# A minibinder for a VapC family toxin

The target is a type II toxin-antitoxin system VapC family toxin from Chloroflexota.

Target sequence: MTNSSIVDWLIIDAGVGYAMSVMDAETTHLRAIIASKVSLGMRLGAPVLWRYELTSIFTKSLHFGLLSETSARQALELSGEIAITLYSPDDELVRQAYAWTLRLKRAAAYDSFYLALAQRLNCELWTTDHKLFQAAGVPWVRFVGGAIDDVPTQTAS

Starting binder: MSEKEKEKAEKKEELKEEAKNFIQFIAFLVRVEIRRFPRFLEEMEKSGNGDIEKVIKALEEFIKRLEEYKELLKAFDKIIKRLQ

Structure prediction before any mutation:
């Protein structure tokens, strides 16, 4: 028997962190949805890897001209202000990430740490990586890289 | 210290940490908005755009977001007061 009223975690990947930290009108809705969930007691979490990946996204965005120097620096500073709990890997998390990588038939395990952590915490993972979303194929992995949709289920059609 | 007293202190600290976490998140949202409006004005200056109506609309959106965050704070405050 599970307790459905327990306050839950939400695991976000670095793409979600990027989307939250850039000051685009297109990402305003994502910040508002997450704010609503946090206001009801949901806590954000990620593997510590999240900080490393997010930093790389900002420097790559600057390098390829997707952000100005000023915008990239501001987004990096804002990302450090997100209220989020970062988890260091232990041996069990490593084993689960390895298993997920093989299950998904992937070469690199980095994304699998997010899957393993969300599974450990029995919570959703939100991602802007459409390929990861499709490969995971589980209802607790949500794609938020396109238009934000607050419909909770995939309605058959 | 008794086990009961330790558990009570832990629950009190958990509620305090939840409030800190939410306030930190709201502060982040406010900082996003405070940075967006000056950046918008800078972009208009660089493009030579003097459209006052665009500035008014951008300011209205800024105010709207802050009102939304105020309402989130009010809702959170009600929840916290019920848990105390």
């Amino acid at each position: 028997m599970t307790n459905s009223s327990i306050v839950d975690w939400l695991i976000i990947d670095a793409g979600v962190g990027y989307a939250m930290s850039v000051m685009d009108a297109e990402t305003t809705h994502l910040r508002a949805i997450i704010a609503s969930k946090v206001s009801l007691g949901m806590r954000l979490g990620a593997p510590v890897l999240w900080r490393y990946e997010l930093t790389s996204i900002f420097t790559k965005s600057l390098h390829f001209g997707l952000l100005s120097e000023t915008s990239a620096r501001q987004a990096l500073e804002l990302s450090g202000e997100i209220a989020i709990t970062l988890y260091s890997p232990d041996d069990e998390l490593v084993r689960q990430a390895y298993a997920w990588t093989l299950r998904l038939k992937r070469a690199a395990a980095y994304d699998s740490f997010y899957l393993a952590l969300a599974q450990r915490l029995n919570c959703e993972l939100w991602t802007t990586d459409h390929k990861l979303f499709q490969a995971a194929g589980v209802p607790w992995v949500r794609f938020v890289g396109g238009a934000i949709d607050d419909v909770p289920t995939q309605t058959a059609s | 210290m008794s086990e009961k007293e330790k558990e009570k202190a832990e629950k009190k600290e958990e509620l305090k940490e939840e409030a800190k976490n939410f306030i930190q998140f709201i502060a982040f949202l406010v900082r996003v908005e405070i940075r967006r409006f000056p950046r918008f004005l800078e972009e208009m200056e660089k493009s030579g755009n003097g459209d006052i109506e665009k500035v008014i609309k951008a300011l209205e959106e800024f105010i709207k977001r802050l009102e939304e965050y105020k309402e989130l704070l009010k809702a959170f405050d009600k929840i916290i007061k019920r848990l105390q």

All structures and binding changes here are computed predictions, not observations.

## Along the first helix

Q: Binder F28 lies against target M20, L78, E81 and I82, and V32 against target R31 and L78. With F to L at position 28 and V to Q at position 32, would predicted binding suffer?

A: Yes, and no reliable pose emerges. Shrinking the ring and adding a polar group may both loosen this largely hydrophobic contact. The start remains the running best.

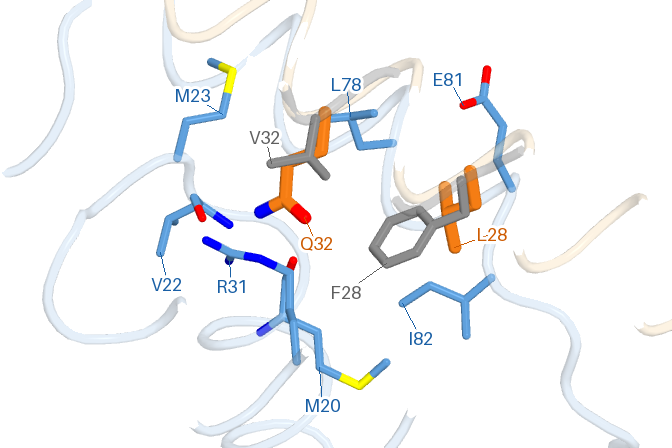
F to L at 28 and V to Q at 32, overlaid on the earlier pose near target M20 and L78 (old side chains gray, new orange, target blue). The close-ups each come from a single predicted structure, whose polar contacts are dashed; the discussion ignores those that don't recur across predictions.

Q: Binder N21 touches target R43, and second-helix F76 touches target S39. Do N to K at position 21 and F to Y at position 76 make a stronger or weaker candidate?

A: Weaker, the prediction suggests, with uncertain placement. Lysine may repel target R43, though neither mutation is tested alone.

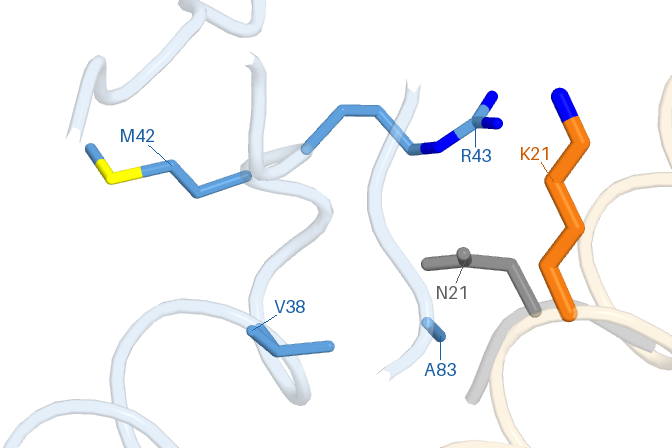
N to K at 21, overlaid on the earlier pose near target R43.

Q: Besides the N21 and V32 contacts, binder R35 touches target M23 and L78 and salt-bridges target E81. How would N to Y at position 21, V to L at position 32 and R to D at position 35 change engagement?

A: Predicted engagement weakens, and the pose is unresolved. Aspartate facing the acidic target E81 is one plausible cause.

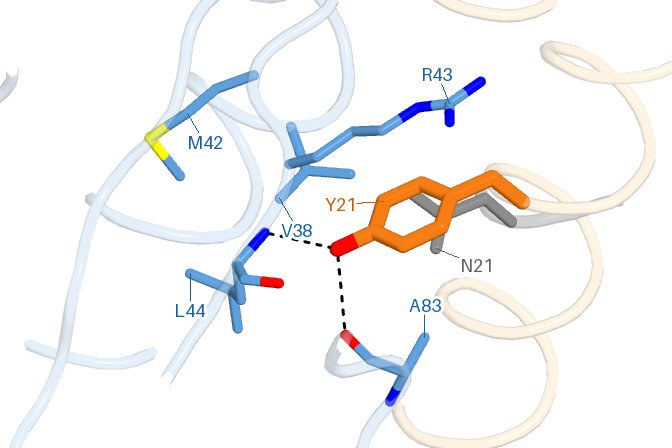
N to Y at 21, near target M42 and R43.

Q: Binder F22 rests on target V38 and S39, while binder R31 salt-bridges target E81. True or false: F to W at position 22 with R to I at position 31 lowers predicted binding.

A: True, and the model cannot place this design confidently. Tryptophan may be too bulky against the target helix.

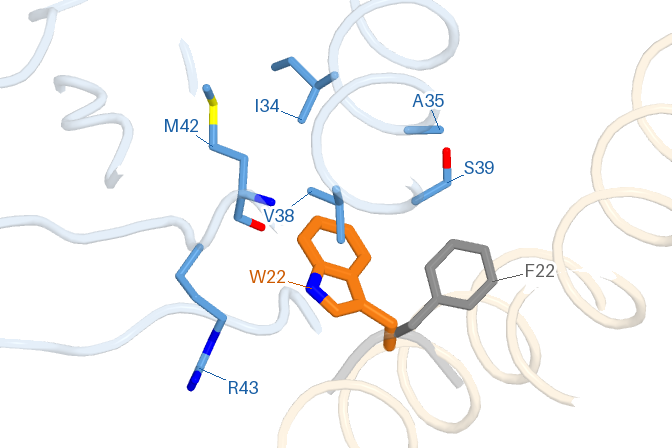
F to W at 22, overlaid on the earlier pose near target V38 and S39.

## Around the polar edges

Q: Binder Q24 touches target A83, and R65 touches target T28. Are Q to K at position 24 and R to K at position 65 a gain or a loss?

A: Seemingly a wash in predicted binding. Both lysines keep those contacts, probably because any long polar side chain serves, and binder R35 switches its salt bridge from target E81 to E77. Neither mutation is kept.

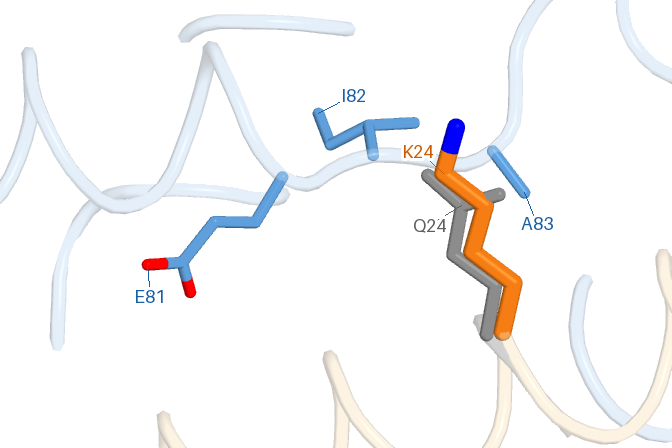
Q to K at 24, near target A83.

Q: Binder V32 meets target R31 and L78, and R39 hydrogen-bonds to target S71 and the M23 backbone. After V to T at position 32 and R to Q at position 39, how well is the design expected to bind?

A: Probably less well, with no dependable pose. A short polar side chain may be a poor neighbor for target L78.

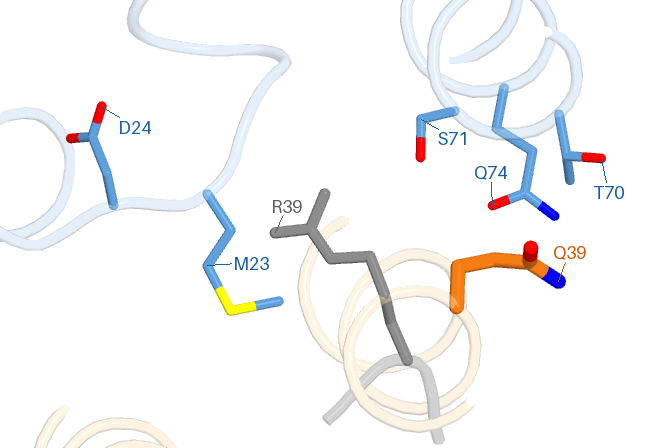
R to Q at 39, near target M23 and S71.

Q: Binder R39 holds target M23 and S71, and F76 leans on target S39. With R to N at position 39 and F to H at position 76, would predicted binding suffer?

A: No, it improves, and this design becomes the running best. N39 hydrogen-bonds to target Q74, and H76 to the target S39 backbone. Together these may outweigh the lost R39 contacts and the lost bridge from binder R35 to target E81.

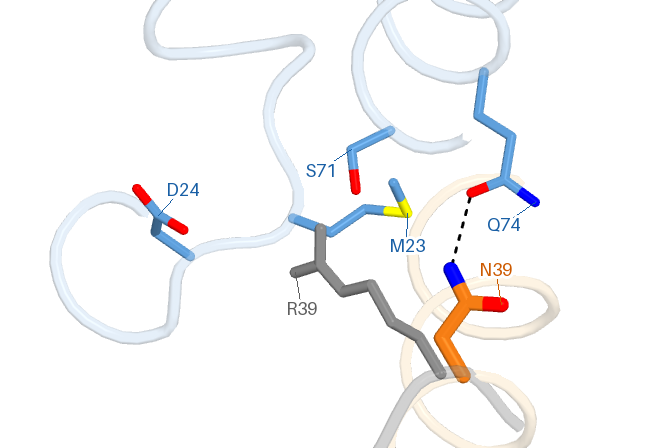
R to N at 39, near target Q74.

## The central face and its flanks

Q: Binder E14 grazes target S4 and S5. F25 nestles among target M20, I34, A35, V38, L44 and A83, with F28 alongside on target M20 and L78. Do E to I at position 14, F to A at position 25 and F to N at position 28 make a stronger or weaker candidate?

A: Much weaker in the prediction, without a trustworthy pose. Removing both rings probably empties the hydrophobic center of the interface.

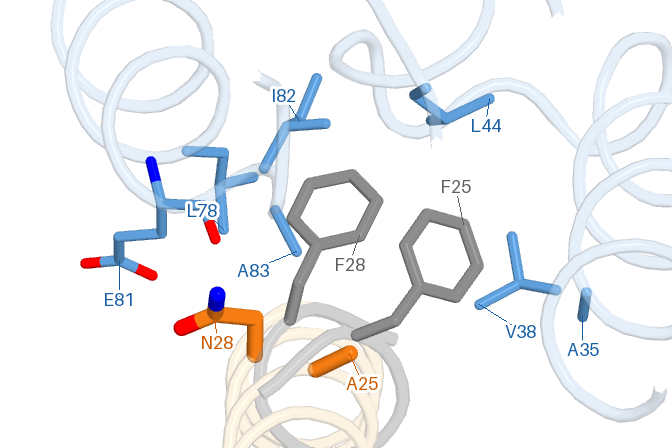
F to A at 25 and F to N at 28, overlaid on the earlier pose near target V38 and L78.

Q: Binder E17 has no lasting contact, and L72 touches target A35. How would E to D at position 17 and L to Y at position 72 change engagement?

A: Predicted engagement weakens, although D17 gains a salt bridge with target R43 and Y72 still touches target A35. The contacts do not explain the loss.

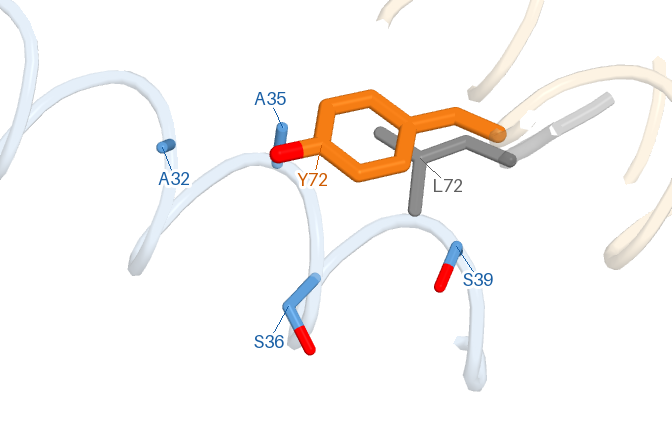
L to Y at 72, near target A35.

Q: Binder R36 touches target M23 and hydrogen-bonds to T28, close to the like-charged target R31. Binder R65 touches target T28, and L72 target A35. True or false: R to Y at position 36, R to K at position 65 and L to V at position 72 lower predicted binding.

A: True. Y36 bonds to the target S21 backbone and covers V22, M23 and L78, but K65 loses contact and V72 only brushes target S39. Losing the hold on target T28 and A35 may cost more than tyrosine adds.

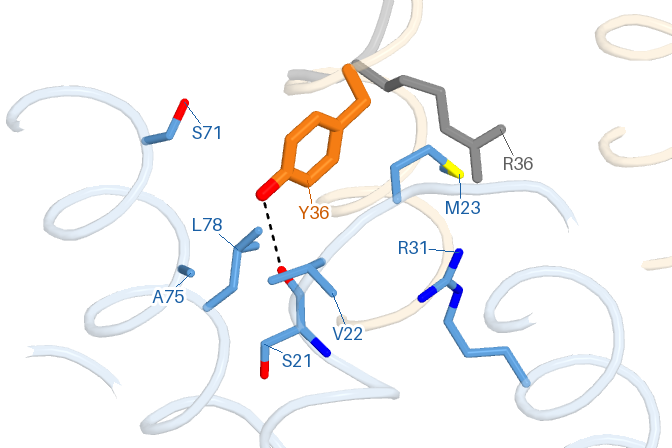
R to Y at 36, near target S21, M23 and L78.

Q: Binder K12 makes no lasting contact, and E14 skims target S4 and S5. Are K to R at position 12 and E to Q at position 14 a gain or a loss?

A: Seemingly neither, by prediction. R12 stays clear and Q14 only grazes target I6, so both probably contribute little. Neither is kept.

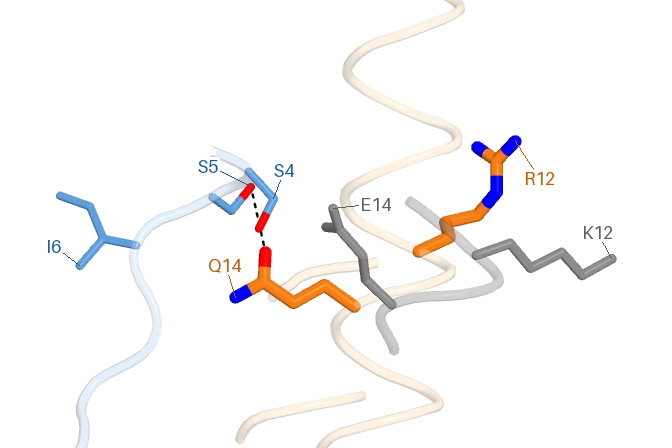
K to R at 12 and E to Q at 14, near target S4, S5 and I6.

## The target's loops and neighboring helices

Q: Binder E10 is off the interface, binder R31 salt-bridges target E81, and V32 touches target L78. After E to K at position 10, R to L at position 31 and V to Y at position 32, how well is the design expected to bind?

A: Probably better, and it becomes the running best. K10 stays clear, while L31 lies against target L78 and E81. Y32 reaches target V22, M23 and R31, hydrogen-bonding to R31 and the V22 and D24 backbone. The wider coverage may outweigh the lost salt bridge and the bond from binder N39 to target Q74, which also disappears.

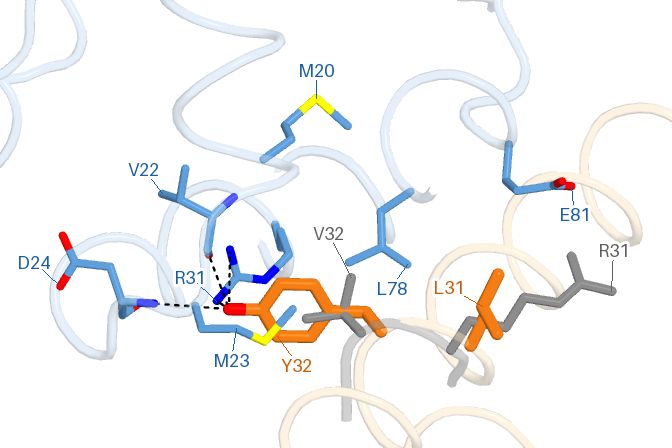
R to L at 31 and V to Y at 32, near target M23, D24 and L78.

Q: Binder A27 has no lasting contact, and I79 just reaches target L40. With A to K at position 27 and I to W at position 79, would predicted binding suffer?

A: No, it improves, giving a new running best. K27 salt-bridges target E81, and W79 covers target L40 and G41. Binder E18 also pairs with target R43, and N39 regains target Q74. Both longer side chains plausibly help by reaching unused surface.

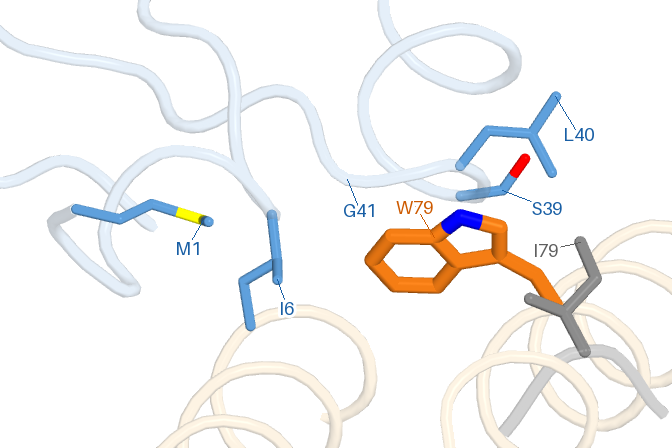
I to W at 79, near target L40 and G41.

Q: Binder E7 is off the interface, while Y32 bonds to target V22, D24 and R31. Do E to D at position 7 and Y to L at position 32 make a stronger or weaker candidate?

A: Neither; the prediction is equivalent, and the running best stands. D7 stays clear. L32 loses the hydrogen bonds but still touches target M23, R31 and L78, suggesting that filling this space matters more.

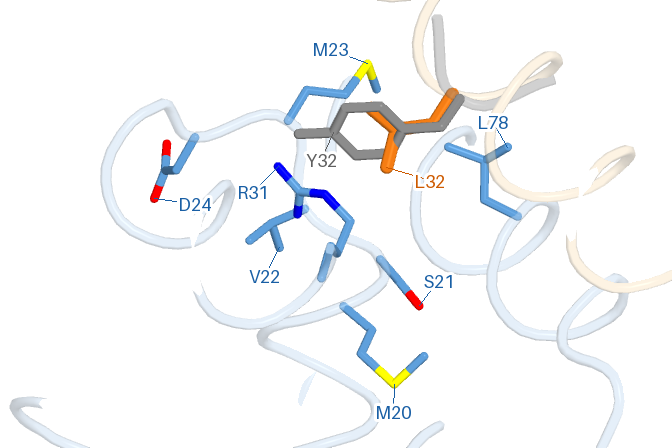
Y to L at 32, near target M23, R31 and L78.

Q: Binder N39 hydrogen-bonds to target Q74, and H76 to the target S39 backbone. How would N to D at position 39 and H to Q at position 76 change engagement?

A: Predicted engagement weakens. D39 only brushes target Q74, and Q76 touches target S39 without bonding. The missing hydrogen bonds are the likely cause.

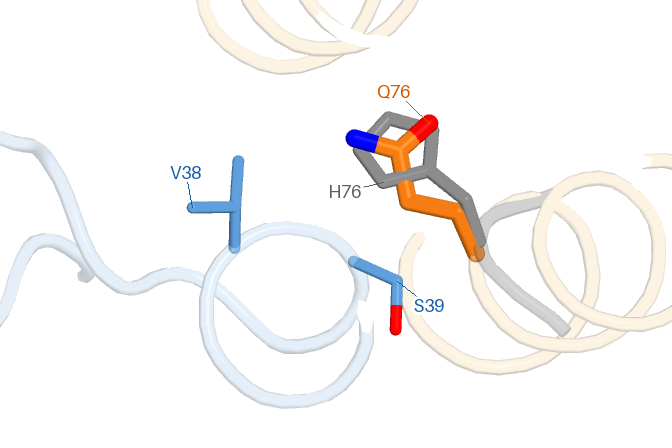
H to Q at 76, near target S39.

Q: Binder E18 touches target V7 and salt-bridges R43, while binder R35 skims target M23, Q74, E77 and L78. True or false: E to F at position 18 with R to Q at position 35 lowers predicted binding.

A: False; it improves, and this design becomes the running best. F18 spreads over target I6, V7, G41 and R43, and Q35 settles against target Q74 and L78. Closer packing seems to be worth more here than the salt bridge.

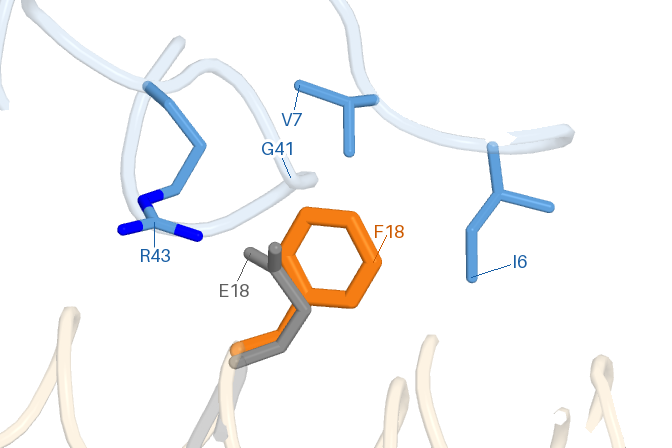
E to F at 18, near target I6, V7 and R43.

Q: Binder F22 rests on target V38 and S39, and F25 sits in the pocket around target M20, I34 and L44. Are F to H at position 22 and F to Y at position 25 a gain or a loss?

A: Seemingly a large loss in predicted binding, with no credible pose. Both add polar atoms, which these hydrophobic surroundings probably cannot satisfy.

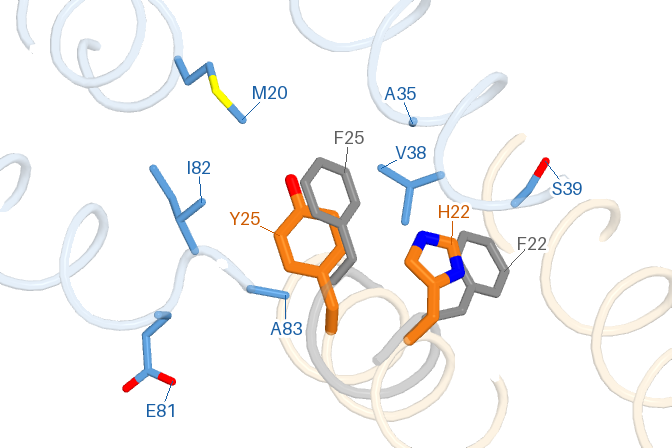
F to H at 22 and F to Y at 25, overlaid on the earlier pose near target M20 and V38.

Q: Binder Y32 bonds to target V22, D24 and R31, and L72 touches target A35, S36 and S39. After Y to W at position 32 and L to Y at position 72, how well is the design expected to bind?

A: Probably less well. W32 keeps its neighbors but bonds only to the target V22 backbone, and Y72 loses target S39. Since leucine at 32 managed without those bonds, bulk is the likelier problem, perhaps at 72, where tyrosine appears in an earlier weaker design too.

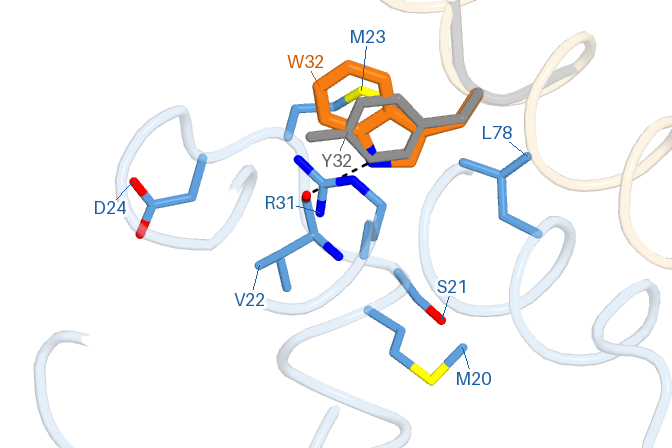
Y to W at 32, near target V22, D24 and R31.

## What this target wants

The best design overall carries K10, F18, K27, L31, Y32, Q35, N39, H76 and W79. It has a confident modelled interface and is predicted to bind far better than the start.

Final binder: MSEKEKEKAKKKEELKEFAKNFIQFIKFLVLYEIQRFPNFLEEMEKSGNGDIEKVIKALEEFIKRLEEYKELLKAHDKWIKRLQ

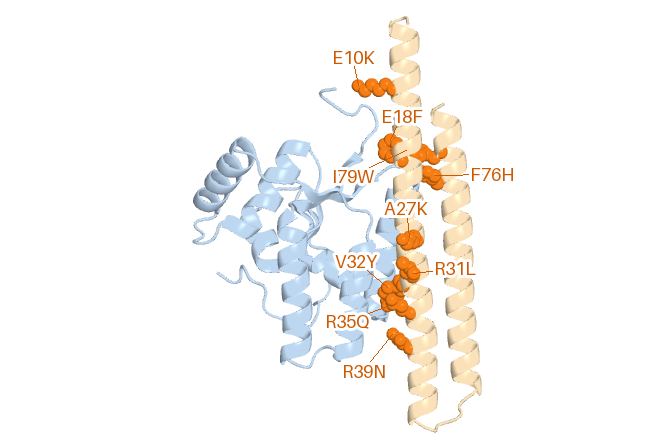
The final complex, with the target pale blue, the binder pale orange and the side chains changed from the start as orange spheres.

The predictions favor phenylalanines at binder positions 22, 25 and 28, against the hydrophobic surface around target M20, V38 and L78. They favor extending that core with tyrosine or leucine at 32, leucine at 31 and 72, and aromatic rings at 18 and 79 near target G41. At the edges, they favor lysine at 27 for target E81, neutral amides at 35 and 39 for target Q74, and histidine at 76 for the target S39 backbone.

Because mutations come in groups, individual credit remains uncertain. The predictions argue against shrinking the core rings or making them polar, placing acids at 35 or 39, and replacing leucine at 72 with tyrosine or valine.